# Mutating a minibinder against excisionase

The target is excisionase from Enterobacterales, or possibly one domain of it: MHKNPVIFTRDILARYQISEKTLWKWRDKDKMPRAFLLPFPAPTIPGVPNRWRQSDVMEWEENNRKV

The starting minibinder: MSFPEKLRLSIRARALFENAVEAAGDPRAVRRIFAQIEAILDEISPDDSPETRRKKRRVRARKREIARRAAAGEENYDDDFWSDFDDIIDDFLD

Every structure here, and every gain, loss or tie, is computed rather than measured.

## Asp79Thr

The modelled interface deteriorates sharply with Asp79Thr. In the parent, Asp79 on the binder's fourth helix hydrogen-bonds to the backbone of target Lys21. The mutant has no reliable placement on the target, perhaps because neutral, branched threonine is a poor substitute for a carboxylate.

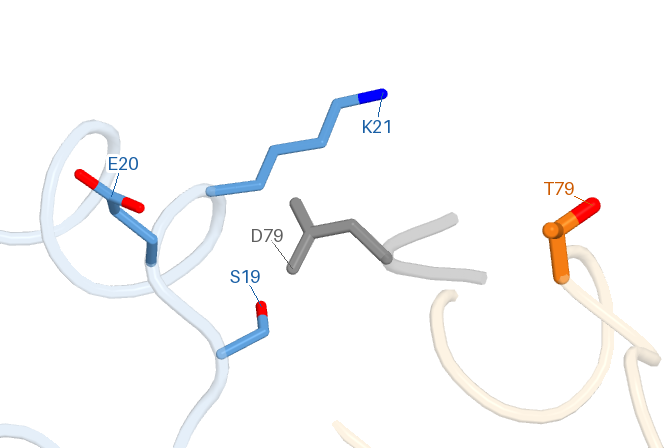
Asp79Thr overlaid on the parent's pose, with the old side chain gray, the new one orange and target Ser19, Glu20 and Lys21 blue. Throughout, dashed lines are the polar contacts of just the one model drawn; the text counts only contacts that most of the models share.

## Asp47Phe/Asp94Ser

Asp47Phe/Asp94Ser causes a large deterioration. Both are binder loop positions: Asp47 makes no lasting target contact, while Asp94 forms a salt bridge with target Arg34. Losing that charge pair could explain the uncertain docking, though the phenylalanine may also contribute.

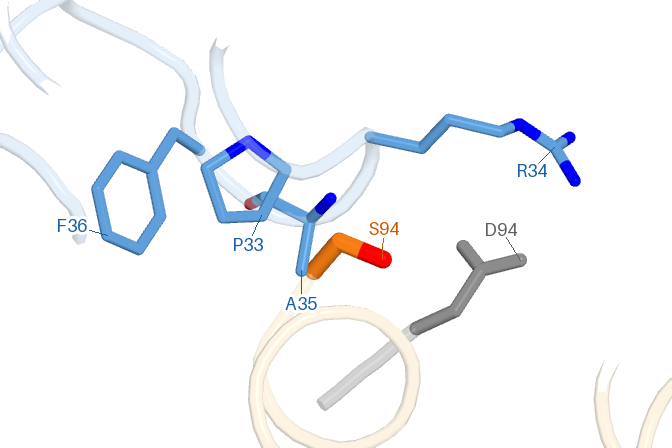
Asp94Ser overlaid on the parent's pose, near target Arg34.

## Ile11Glu

With Ile11Glu, the interface deteriorates badly. Ile11, on the binder's first helix, rests against target Tyr16. Glutamate probably brings a charge where the ring favors a nonpolar neighbor, and no convincing complex emerges.

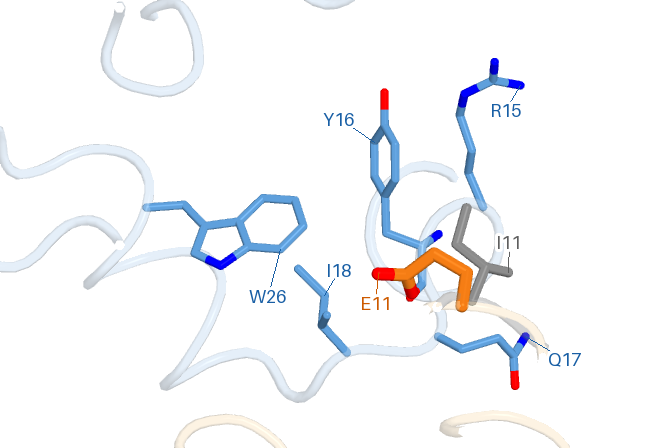
Ile11Glu on the parent's pose, beside target Tyr16 and Gln17.

## Ala15His/Asp86Thr

A steep deterioration follows Ala15His/Asp86Thr. The parent's Ala15 sits against target Gln17, while its Asp86 contacts target Ile18 and hydrogen-bonds to Thr22 and the Ser19 backbone. Histidine may crowd the first site, or threonine may disrupt the second; the mutant's placement is too uncertain to tell.

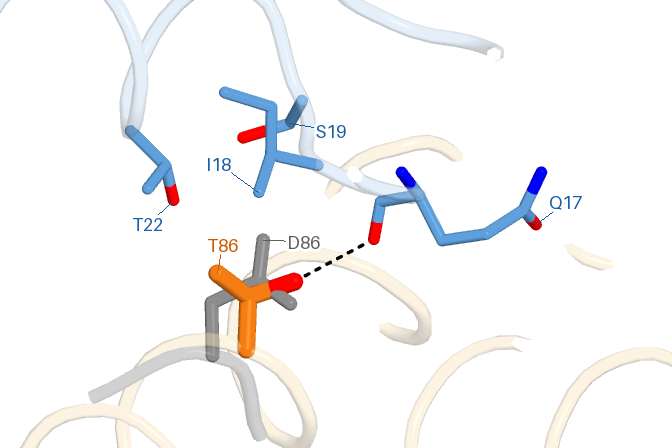
Asp86Thr with target Ile18, Ser19 and Thr22.

## Ile11Tyr/Leu93Trp

Ile11Tyr/Leu93Trp makes the interface deteriorate severely. Binder Ile11 leans on target Tyr16, whereas Leu93, on the fourth helix, only grazes target Ala35 and Phe36. Either new ring could be too bulky, but there is no dependable docked structure to check.

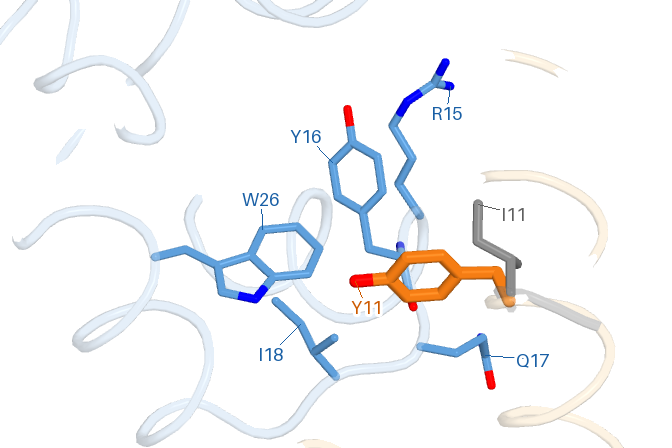
Ile11Tyr superimposed on the parent's pose, near target Tyr16 and Trp26.

## Asp90Val

The interface deteriorates greatly under Asp90Val. Binder Asp90, on the fourth helix, hydrogen-bonds to target Trp26 and lies against Pro33. Valine's side chain cannot accept that bond, which may be why the mutant finds no clear position.

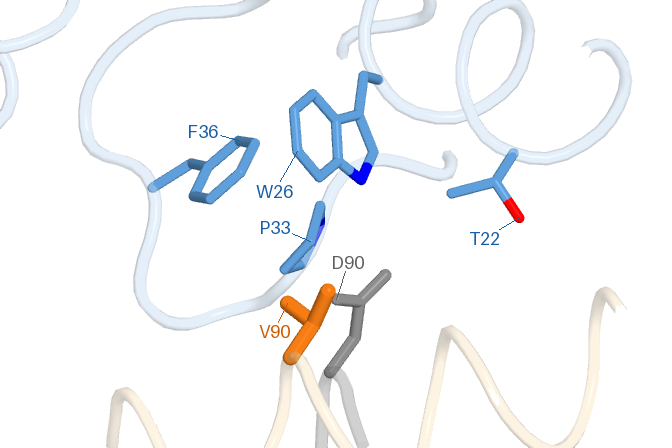
Asp90Val with target Trp26 and Pro33.

## Asp94Asn

Asp94Asn brings a large deterioration. Asparagine keeps the shape of the binder's last residue but lacks the charge that pairs with target Arg34. Docking becomes uncertain after this change alone, suggesting that the charge itself matters.

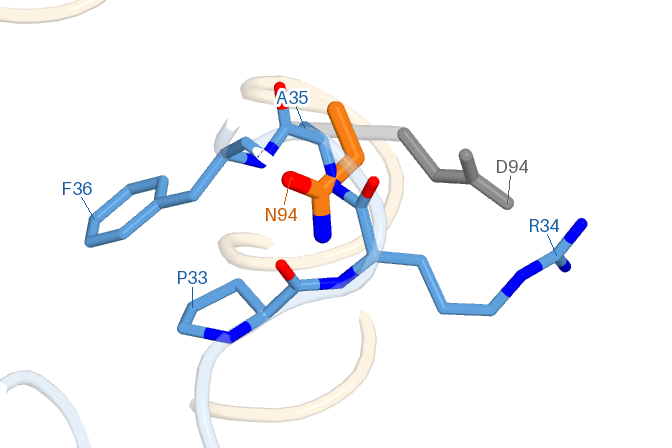
Asp94Asn laid onto the parent's pose, beside target Arg34 and Ala35.

## Asp90Phe

With Asp90Phe, the modelled interface deteriorates heavily. A ring might seem a good partner for target Trp26 and Pro33, yet no trustworthy complex results. Like valine, phenylalanine gives up aspartate's hydrogen bond, and hydrophobic surface apparently cannot compensate.

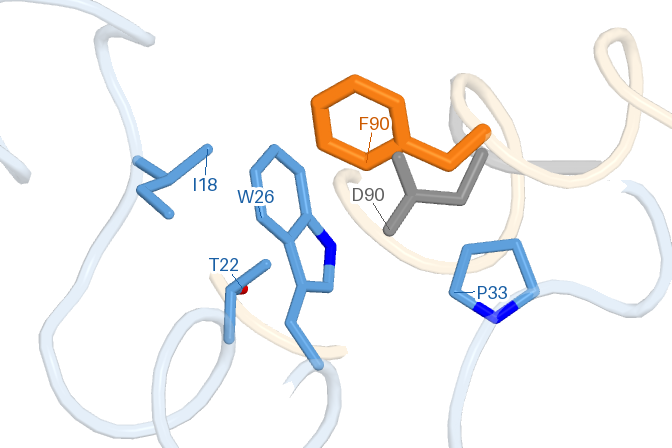
Asp90Phe among target Thr22, Trp26 and Pro33.

## Phe3Pro/Ala13Leu

The interface deteriorates drastically with Phe3Pro/Ala13Leu. On the binder's first helix, Phe3 nestles against target Phe36 and Asn64, while Ala13 has no persistent target partner. Proline removes the aromatic surface and may alter the start of the helix, although the unresolved docking cannot be pinned on either mutation.

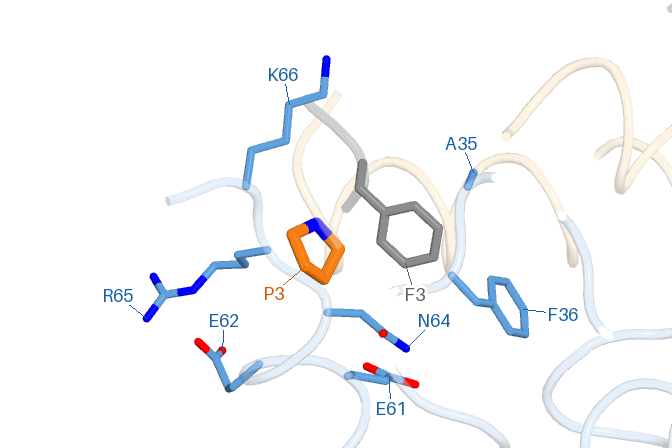
Phe3Pro overlaid on the parent's pose, near target Phe36 and Asn64.

## Glu18Arg

Glu18Arg improves the modelled interface greatly, and this mutant becomes the parent. Glutamate, on the binder's first helix, only brushes target Gln17. Arginine lies against that residue and hydrogen-bonds to its backbone, plausibly because it is longer and can donate to a carbonyl. Elsewhere, binder Asp79 gains contact with target Lys21, and binder Asp86 adds a hydrogen bond to target Ser19.

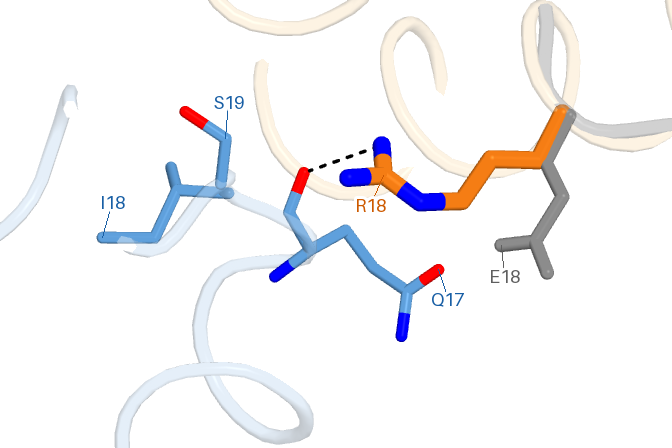
Glu18Arg with target Gln17, Ile18 and Ser19.

## Arg18Ser/Leu93Ile

Arg18Ser/Leu93Ile produces a sharp deterioration. Serine loses arginine's hold on target Gln17, while isoleucine skims target Ala35 and Phe36 much as leucine does. Binder Asp90 also loses some contact with target Trp26. The short serine is the likelier cause, though the pair does not isolate it.

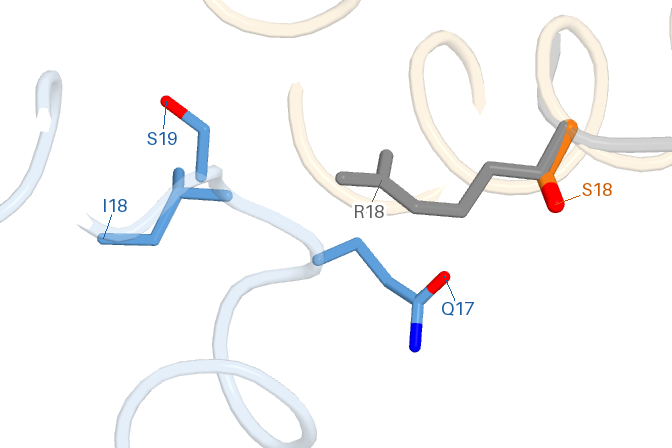
Arg18Ser near target Gln17 and Ile18.

## Arg14Leu

With Arg14Leu, the interface deteriorates steeply. Arg14, on the binder's first helix, spans target Gln17 and Ile18, but leucine reaches only Gln17. Binder Pro4 gains contact with target Arg65, while binder Asp90 loses packing against target Trp26. Arginine's length and polar tip probably suit this site better.

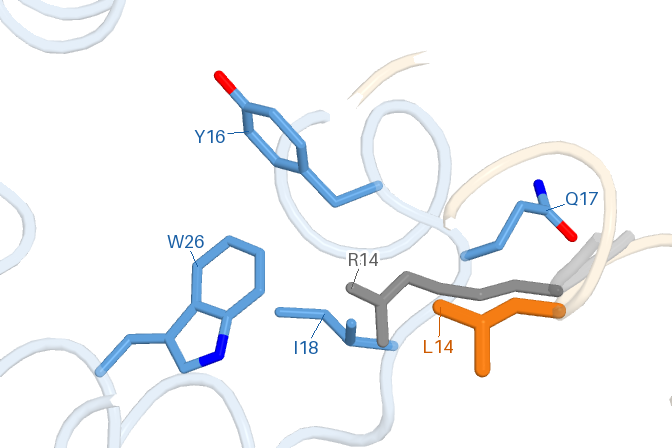
Arg14Leu beside target Tyr16, Gln17 and Ile18.

## Asn19Gln

Asn19Gln leaves the interface essentially unchanged, and the parent is kept. Neither amide at this first-helix position engages the target consistently, so the extra length presumably has little to act on.

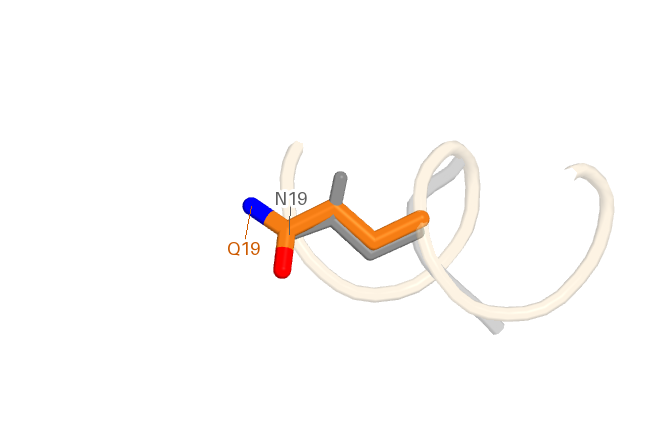
Asn19Gln, with no target residue close enough to draw.

## Leu7Tyr/Asp86Ser

A major deterioration accompanies Leu7Tyr/Asp86Ser. The parent's Leu7 fits against target Tyr16, Trp60 and Glu61, and its Asp86 hydrogen-bonds to target Ser19 and Thr22. Tyrosine may be too large, or serine too short to sustain those bonds. The mutant cannot be placed reliably, leaving both possibilities open.

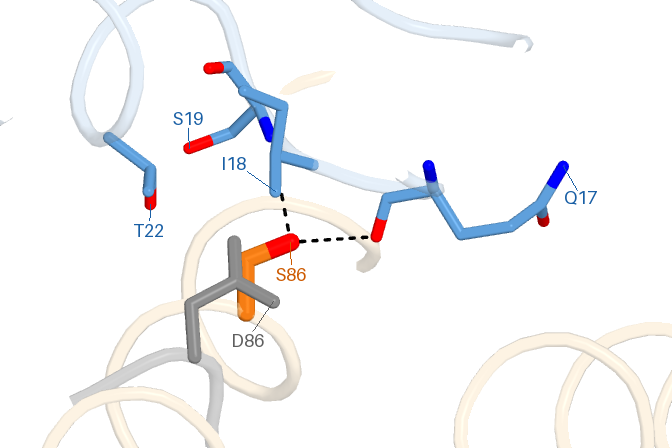
Asp86Ser with target Ser19 and Thr22.

## Arg18Gln

The interface deteriorates with Arg18Gln. Glutamine makes only glancing contact with target Gln17, and the backbone hydrogen bond disappears. Since glutamine can also donate hydrogen bonds, arginine's advantage seems to lie in its reach or charge.

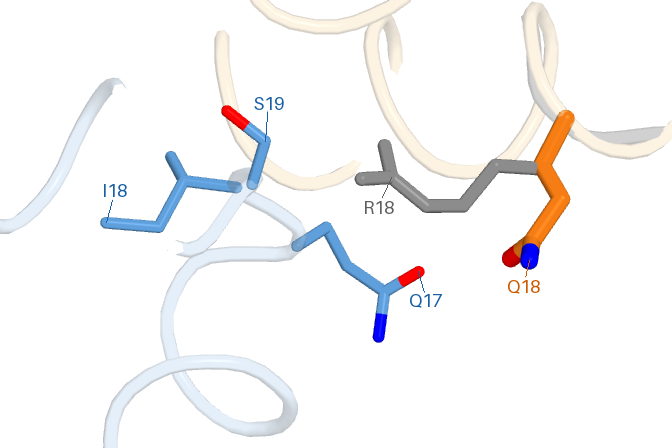
Arg18Gln near target Gln17 and Ser19.

## Trp82Tyr/Leu93Met

Trp82Tyr/Leu93Met improves the interface, and both fourth-helix mutations are carried forward. Tyrosine, like tryptophan, just grazes target Ser19; methionine still brushes target Ala35 but no longer Phe36. Binder Asp79 now contacts target Glu20 despite their like charges, and binder Asp90 loses packing against target Trp26. These contacts do not explain the gain, and neither mutation can be credited alone.

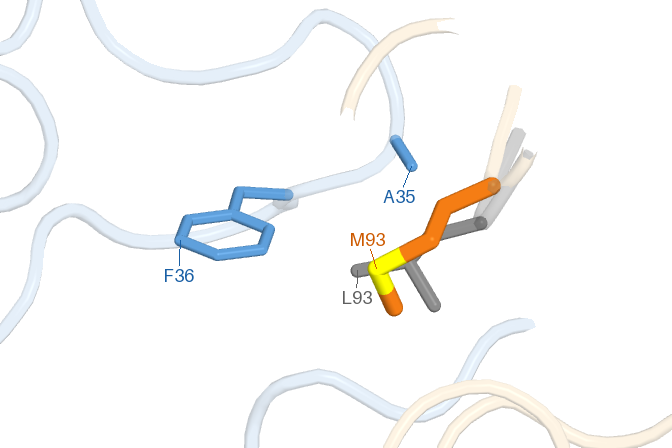
Leu93Met with target Ala35 and Phe36.

## Glu18Arg/Trp82Tyr/Leu93Met

The best design overall carries these three mutations, and its confidently modelled interface improves greatly on the start.

Its sequence: MSFPEKLRLSIRARALFRNAVEAAGDPRAVRRIFAQIEAILDEISPDDSPETRRKKRRVRARKREIARRAAAGEENYDDDFYSDFDDIIDDFMD

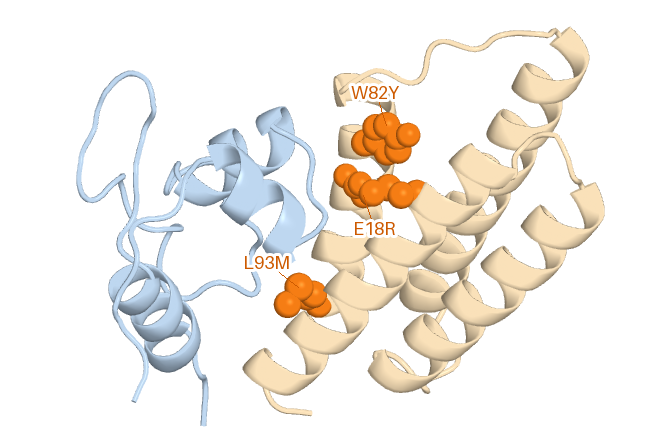
The final complex, with the target pale blue, the binder pale orange and the side chains that differ from the start as orange spheres.

## What this target wants from a binder

The predictions favor a row of aspartates along the binder's fourth helix and tail. Asp79 hydrogen-bonds to the target backbone at Glu20 and Lys21, Asp86 to target Ser19 and Thr22, and Asp90 to target Trp26, while Asp94 pairs with target Arg34. Binder Asp80, Ser83 and Asp87 engage target Lys21 and Lys25, though no mutant tests them.

On the first helix, the models favor nonpolar Phe3 against target Phe36, and Leu7 and Ile11 against target Tyr16. Further along, they prefer long arginines at binder positions 14 and 18, which reach the target backbone around Gln17. At the interface's edge, binder Tyr82 and Met93 are favored as a pair.

The predictions argue against threonine at binder position 79, hydrophobic side chains at 90, a neutral residue at 94, glutamate at 11 and shorter side chains at 14 or 18. Replacing binder Phe3, Leu7, Ala15 or Asp86 also looks risky, although that evidence comes only from double mutants.